# An antibody Fv against the Bacteroidota RNA polymerase alpha subunit

Target sequence, from the RNA polymerase alpha subunit of Bacteroidota: MPATKTTARTCKKGHRYYKSSTCPVCPVCAAEEQPEEEILAVLSAPARRALQNAGITTVQQLASWSKKDLLQLHGLGPSSIPKLEAVLKKQNLKLK

Starting heavy chain (HC) and light chain (LC): VH: QVQLVQSGAEVKKPGASVKVSCKASGYGVSNYQIHWVRQAPGQGLEYMGWIILSFGKTNYAQKFQGRVTMTRDTSISTVYMEVRRLRSDDTAVYYCATGVGNLDVWGQGTLVTVSS VL: DIVMTQSPSSLSASVGDRVTITCRASQNIGNNLHWYQHEPGKAPKLLIYAASRLAGGVTSRFSGSGSGTDFTLTISTLQPEDFATYYCLQDYPATRTFGGGTKVDIK

Computed backbone of the complex, before any changes:
Amino acid sequence: MPATKTTARTCKKGHRYYKSSTCPVCPVCAAEEQPEEEILAVLSAPARRALQNAGITTVQQLASWSKKDLLQLHGLGPSSIPKLEAVLKKQNLKLK
Amino acid sequence: QVQLVQSGAEVKKPGASVKVSCKASGYGVSNYQIHWVRQAPGQGLEYMGWIILSFGKTNYAQKFQGRVTMTRDTSISTVYMEVRRLRSDDTAVYYCATGVGNLDVWGQGTLVTVSS
Amino acid sequence: DIVMTQSPSSLSASVGDRVTITCRASQNIGNNLHWYQHEPGKAPKLLIYAASRLAGGVTSRFSGSGSGTDFTLTISTLQPEDFATYYCLQDYPATRTFGGGTKVDIK
Repeated sequence: MPATKTTARTCKKGHRYYKSSTCPVCPVCAAEEQPEEEILAVLSAPARRALQNAGITTVQQLASWSKKDLLQLHGLGPSSIPKLEAVLKKQNLKLK
Repeated sequence: QVQLVQSGAEVKKPGASVKVSCKASGYGVSNYQIHWVRQAPGQGLEYMGWIILSFGKTNYAQKFQGRVTMTRDTSISTVYMEVRRLRSDDTAVYYCATGVGNLDVWGQGTLVTVSS
Repeated sequence: DIVMTQSPSSLSASVGDRVTITCRASQNIGNNLHWYQHEPGKAPKLLIYAASRLAGGVTSRFSGSGSGTDFTLTISTLQPEDFATYYCLQDYPATRTFGGGTKVDIK
């Protein structure tokens, strides 16, 4: 049986996690930030602004919207929908 | 820059309705969530809900479902918040607010007084 | 149905004091917690967003910390213009709830 030690760590925000490496990154913090950044990063500037202005900056917020309602936002066109659906799928979410 | 201008103060009797307007101006406001928040005398801030100017999607806080209706008129960039069956404890300053992700732009407030 | 418990409800402090105000959420809200200052007769003003980010035009005497369920607003050196009521606001994921407020009075 390998003598690999995993140590409990607590990040600056209080998340508990286990790592066997010296990596300083808290996986909980990284996961929470990545989904938000990713849904905005995949879009053109007009589409990004349309989501932000409508109060959609997280995957959970996005998942509370239907495709029909999203397409009513000025600046968000049909070409954006597949990109948003791909990001949601990575998180096992889908549009309402 | 986004600006919100509200209608003037109102005095109403119990059982009546009140409709407060909030006119939005600035680039991109059509997609904005316009939020409504109230503060009764001596009380804290109370969140009521939001409406999107461009197509009228709404979300109401549970306490206000059934008594509050939010509507809009896109031709004059204005949202409306109506409270029906007014009671004396609906006396408050009503604010509309908006912003990108946060409530960082606020209207000047509208005092609604409910008295017999 | 997220409840925000803010404490204390009021406090008295002198100019120059360090003031600490807390909010606790009834469930994990990540960093979806924002702090507002409200002076009588004025509209509320955003101070801190996303738990720790300073809003534009806000003095660095204000700072925020915390994540998940426990959050803190700190005023490092209280000034005369800081006597007001402070509110936390959560916006996770679709609705919003204010804390009960903390009135900061001059001692």

All structures and effects of sequence changes described here are computed predictions, not measurements.

## The HC loops and the rim of the interface

The first mutant combines HC N31M, HC F55Q and LC P93G (numbering is sequential along each chain, and residues without HC or LC are the target's). HC Asn31 rests against Leu73 and His74 and hydrogen-bonds to the His74 backbone, HC Phe55 covers Trp65, Asp69 and Gln72, and LC Pro93 meets Gln60. This mutant should bind far less avidly than the starting design, which is kept. The model cannot place it reliably, so lost packing is only a plausible cause and no single swap can be blamed.

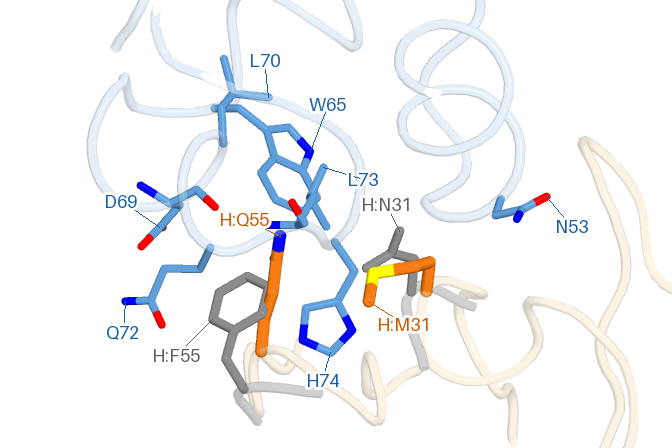
HC N31M and F55Q overlaid on the earlier pose near Trp65, Gln72 and His74, with old side chains gray, new ones orange and target residues blue. These views use one predicted model apiece and draw its polar contacts as dashes; some don't hold up in repeat predictions, and the text doesn't count them.

HC Y27D replaces a tyrosine that grazes Arg49. The swap leaves predicted binding essentially unchanged and is not kept. The aspartate finds no lasting partner despite its complementary charge, suggesting that this edge contributes little.

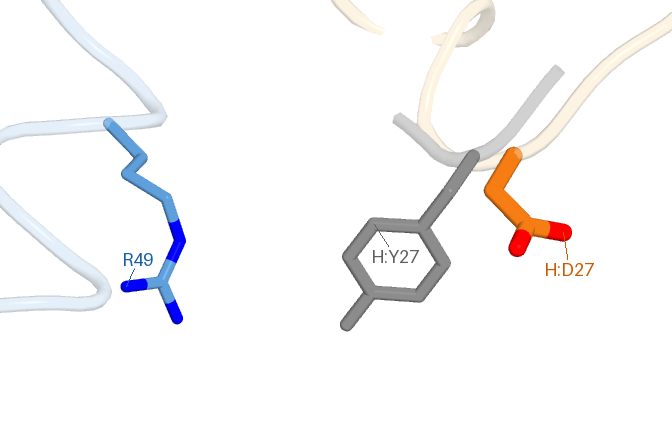
HC Y27D beside target Arg49.

Next come HC G28R, S54A and K57Q together. HC Gly28 brushes Asn53, HC Ser54 brushes Gln72 and His74, and HC Lys57 lies against Trp65 while forming a salt bridge with Asp69. The mutant is predicted to engage the target far less tightly than the starting design does, and is dropped. No dependable bound structure emerges. Losing the charge pair or crowding in an arginine could be responsible, but the effects cannot be separated.

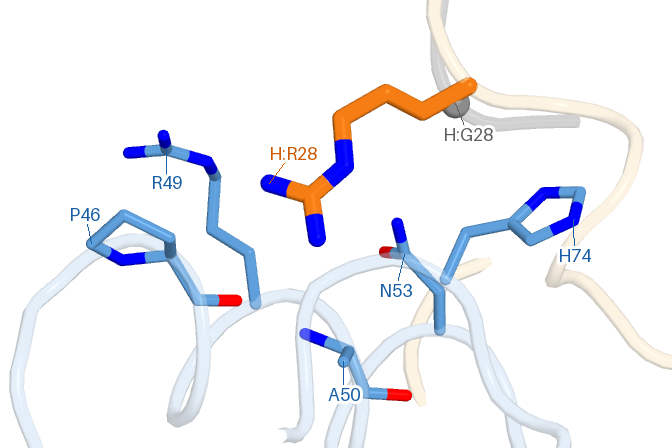
HC G28R overlaid on the earlier pose, near target Arg49, Ala50 and Asn53.

## LC CDR1, LC CDR3 and HC CDR1

LC G30S alters a glycine with no consistent target contact. The computed verdict is neutral for binding, so glycine stays. The binder shifts on the target, but serine also finds nothing to hold.

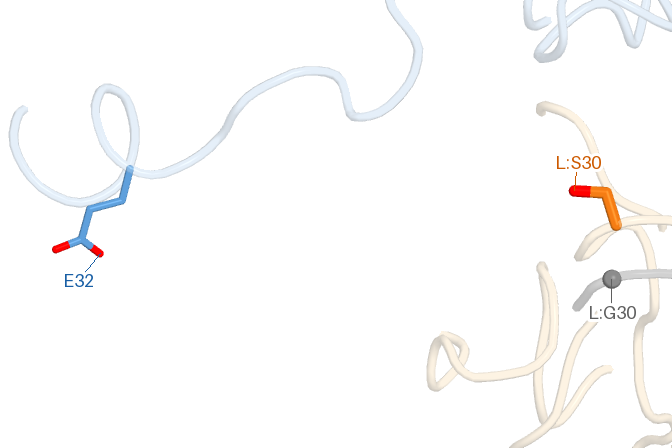
LC G30S with target Glu32.

LC P93N replaces the proline that rests on Gln60. Introducing it is expected to raise binding, and this becomes the best design so far. The asparagine only skims Gln60 and Gln61, but contacts appear elsewhere: LC Asn31 hydrogen-bonds to Glu36, the LC Tyr92 backbone bonds to Thr58, and HC Phe55 reaches Leu73. Releasing proline's backbone constraint may let the loop, and the Fv with it, settle better.

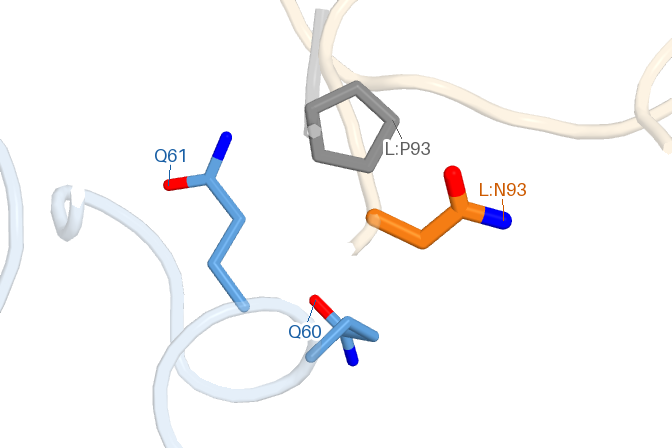
LC P93N beside target Gln60 and Gln61.

HC Y32F takes the hydroxyl off a ring that leans on Asn53. The mutant should bind about as avidly as the best design so far, and is not carried forward. Phenylalanine keeps the contact, so the ring seems sufficient. The bond from LC Asn31 to Glu36 disappears at no evident cost.

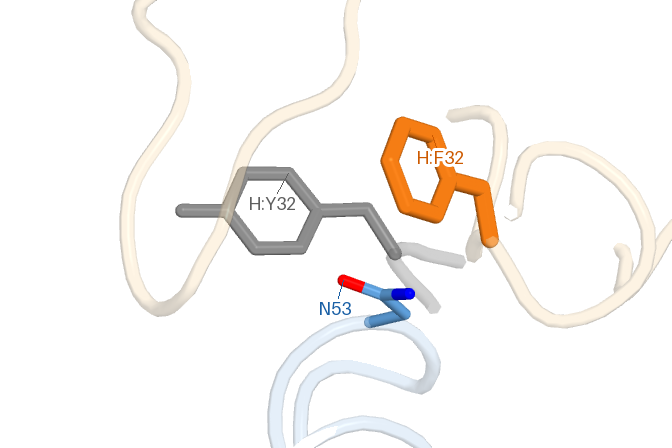
HC Y32F against target Asn53.

LC N32K lengthens a residue that just reaches Thr58 and gives it a positive charge. The swap strengthens predicted binding and is kept. Lysine lies along Glu37 and Thr58, forms a salt bridge with Glu37 and hydrogen-bonds to Thr57, while LC Asp91 gains a bond to Gln61. Both reach and charge probably suit this acidic, polar patch.

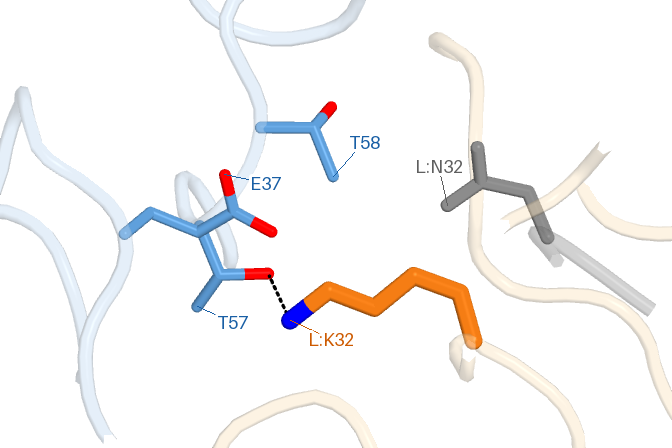
LC N32K among target Glu37, Thr57 and Thr58.

## The CDR2 loops

HC K57E reverses the charge of the lysine that lies across Trp65 and Asp69 and pairs with the latter. In the model, this binder engages the target far less tightly than the best design so far, so lysine stays. There is no reliable pose to inspect, but repulsion between the glutamate and Asp69 is a likely cause.

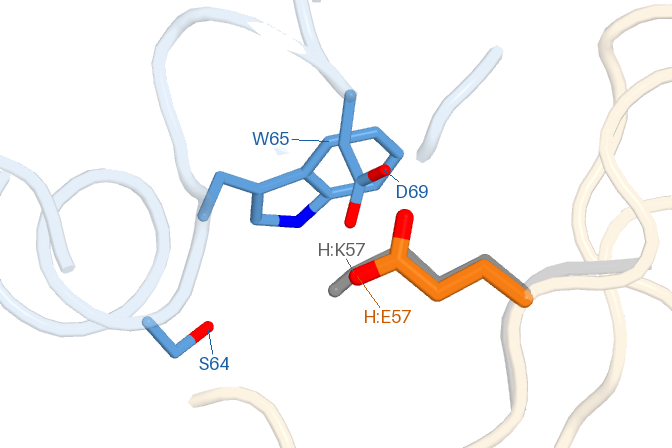
HC K57E overlaid on the earlier pose, with target Ser64, Trp65 and Asp69.

HC F55L replaces the ring that contacts Trp65, Asp69, Gln72 and Leu73. The predicted verdict is stabilizing for binding, and the swap joins the best design so far. Leucine keeps only Trp65 and Gln72, and HC Asn31 loses its hold on Leu73 and His74. The contacts do not explain the gain, though a smaller side chain may fit more comfortably beside Trp65.

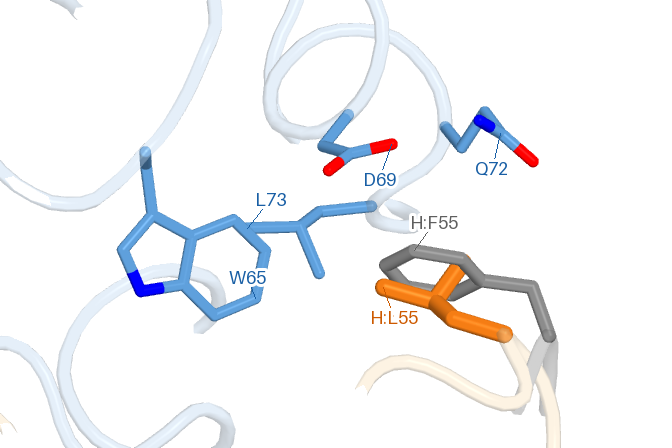
HC F55L with target Trp65, Asp69, Gln72 and Leu73.

LC R53H changes an arginine in glancing contact with Glu36. Introducing it should leave binding intact, and it is not adopted. Histidine makes no persistent contact, which suggests that the arginine gains little from the nearby acid.

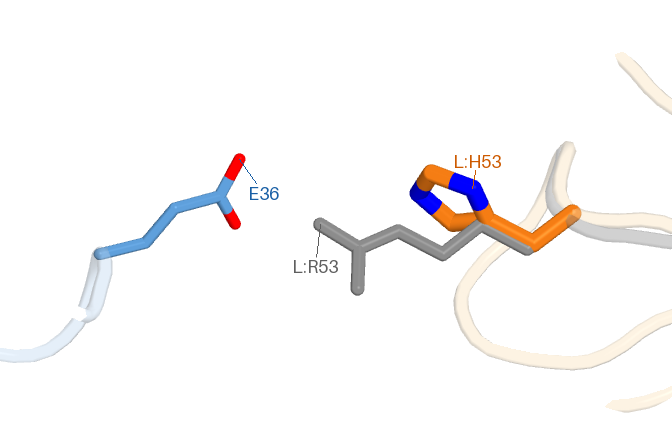
LC R53H near target Glu36.

HC N31I, I52V and L55V install three beta-branched side chains. Beforehand, HC Asn31 skims Asn53 and Ala54, HC Ile52 sits on Ala54 and Trp65, and HC Leu55 on Trp65 and Gln72. The mutant should bind about as avidly as the best design so far, and is set aside. HC Ile31 has no stable contact, HC Val52 keeps only Trp65, and HC Val55 adds Asp69 and Leu73. LC Arg96 gains a bond to the Gly55 backbone while HC Lys57 loses its salt bridge, so gains and losses may cancel.

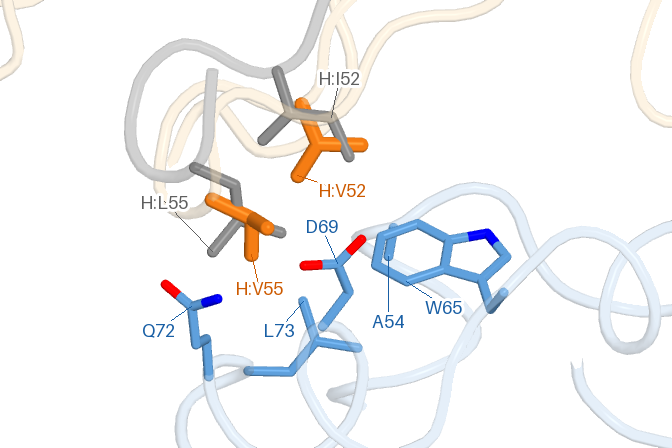
HC L55V and I52V with target Ala54, Trp65, Asp69, Gln72 and Leu73.

HC W50M replaces a tryptophan in only light contact with Trp65. The swap greatly weakens predicted binding and is discarded. Methionine has no steady partner, and the hydrogen bonds from LC Lys32 to Thr57 and LC Asp91 to Gln61 vanish, although HC Asn31 regains Leu73 and the His74 backbone. These distant changes suggest that the bulky indole supports the shape of the binding surface.

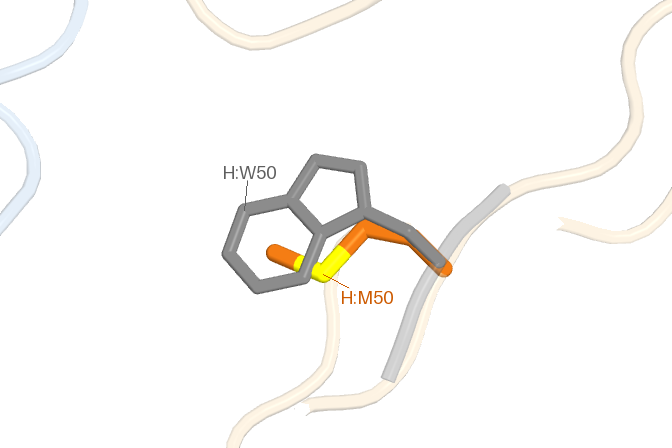
HC W50M, with the old binder overlaid on the new pose and no target residue near enough to draw.

## HC CDR2 and the CDR3 loops

HC N31E, HC S54R and LC N93D come together. HC Asn31 grazes Asn53 and Ala54, HC Ser54 has no lasting contact, and LC Asn93 bonds to Gln61 through its own backbone. The mutant is predicted to engage the target more tightly than the best design so far, and all three swaps carry forward. HC Arg54 lies against His74 and hydrogen-bonds to it and to the Gln72 backbone. HC Glu31 only brushes Asn53, Ala54 and His74, and LC Asp93 keeps the backbone bond. The arginine's contacts change most, but no mutant isolates its contribution.

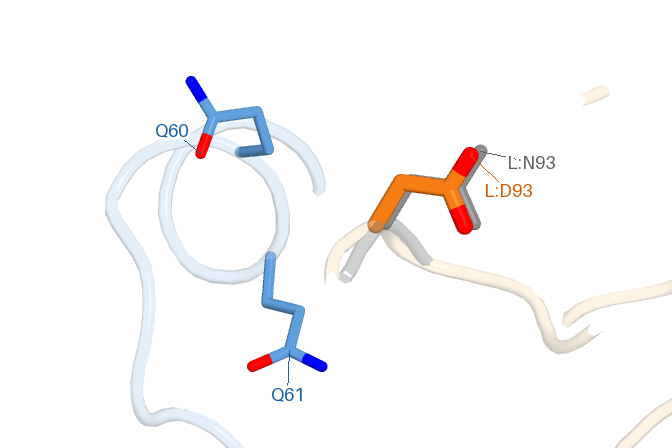
LC N93D beside target Gln60 and Gln61.

HC V100T puts a hydroxyl on the side chain that rests against Gln52. The modelled verdict is neutral for binding, and valine stays. Threonine touches Gln52 and Asn53 only lightly, while LC Lys32 recovers the salt bridge to Glu37, which has lapsed in the best design so far. One change may offset the other.

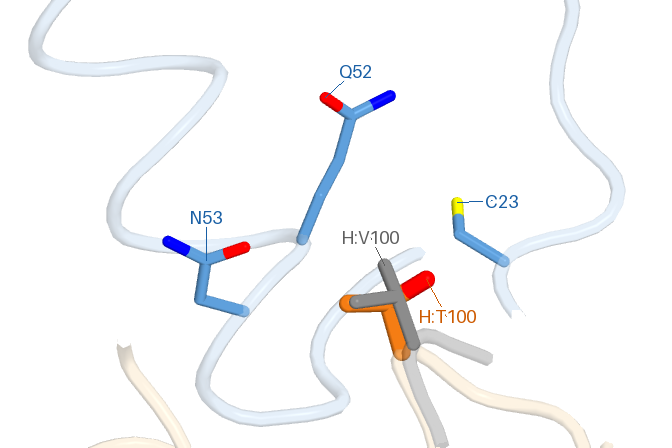
HC V100T near target Cys23, Gln52 and Asn53, with the old binder overlaid on the new pose.

Another mutant combines HC R54Q, HC V100I and LC Y92R. HC Arg54 holds Gln72 and His74, HC Val100 meets Gln52, and LC Tyr92 lies against and hydrogen-bonds to Thr58 and Gln60. Introducing these swaps is expected to leave binding about the same, and none is kept. HC Gln54 merely grazes Gln72, HC Ile100 retains Gln52, and LC Arg92 keeps the backbone bond to Thr58 and the packing against Gln60. New contacts from HC Glu31 to Asn53 and HC Gln33 to Gly55 may make up for the lost bonds.

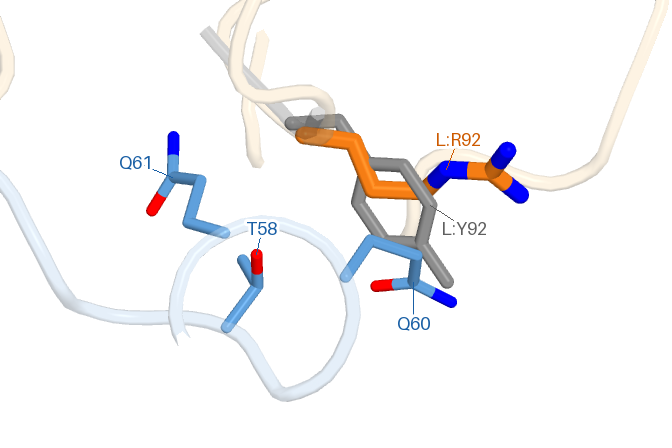
LC Y92R with target Thr58, Gln60 and Gln61.

HC I52Q puts a polar amide where isoleucine nestles against Ala54 and Trp65. This binder should bind less avidly than the best design so far, so isoleucine stays. Glutamine loses Ala54 and scarcely reaches Trp65. The lost hydrophobic packing probably outweighs a closer contact between HC Glu31 and His74.

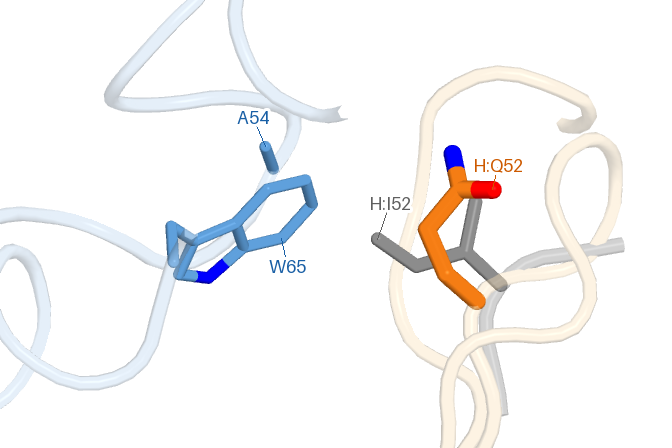
HC I52Q beside target Ala54 and Trp65.

## The interface as a whole

The best design overall carries HC N31E, S54R and F55L with LC N32K and P93D. It is predicted to bind far better than the starting design, and its interface is modelled with confidence.

Its sequence is: VH: QVQLVQSGAEVKKPGASVKVSCKASGYGVSEYQIHWVRQAPGQGLEYMGWIILRLGKTNYAQKFQGRVTMTRDTSISTVYMEVRRLRSDDTAVYYCATGVGNLDVWGQGTLVTVSS VL: DIVMTQSPSSLSASVGDRVTITCRASQNIGNKLHWYQHEPGKAPKLLIYAASRLAGGVTSRFSGSGSGTDFTLTISTLQPEDFATYYCLQDYDATRTFGGGTKVDIK

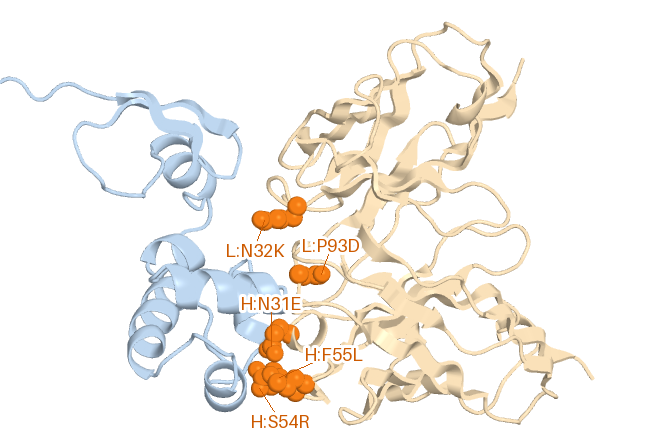
The final complex, with the target pale blue, the binder pale orange and side chains that differ from the start as orange spheres.

The predictions favor a hydrophobic cluster around Trp65: tryptophan at HC 50, a branched aliphatic residue at HC 52, and leucine over phenylalanine at HC 55. Beside it they favor HC Lys57 facing Asp69, although one combined mutant loses that salt bridge without penalty. HC Arg54 extends the interface to Gln72 and His74, but is not shown to be essential. HC Tyr32, HC Gln33 and HC Val100 cover Gln52 to Ala54, with phenylalanine tolerated at HC 32 and other beta-branched residues at HC 100.

On the LC side, the predictions favor a long, positive side chain at LC 32, near Glu37 and Thr57. LC Asp91, LC Tyr92 and LC Asp93 hydrogen-bond to Thr58, Gln60 and Gln61, largely through their own backbone. Asparagine does better than proline at LC 93, and aspartate also serves in combination.

Single swaps at peripheral HC 27, LC 30 and LC 53 make little predicted difference. The changes to avoid are an acid at HC 57, a polar residue such as glutamine at HC 52, and giving up HC Trp50 because its direct contact looks small.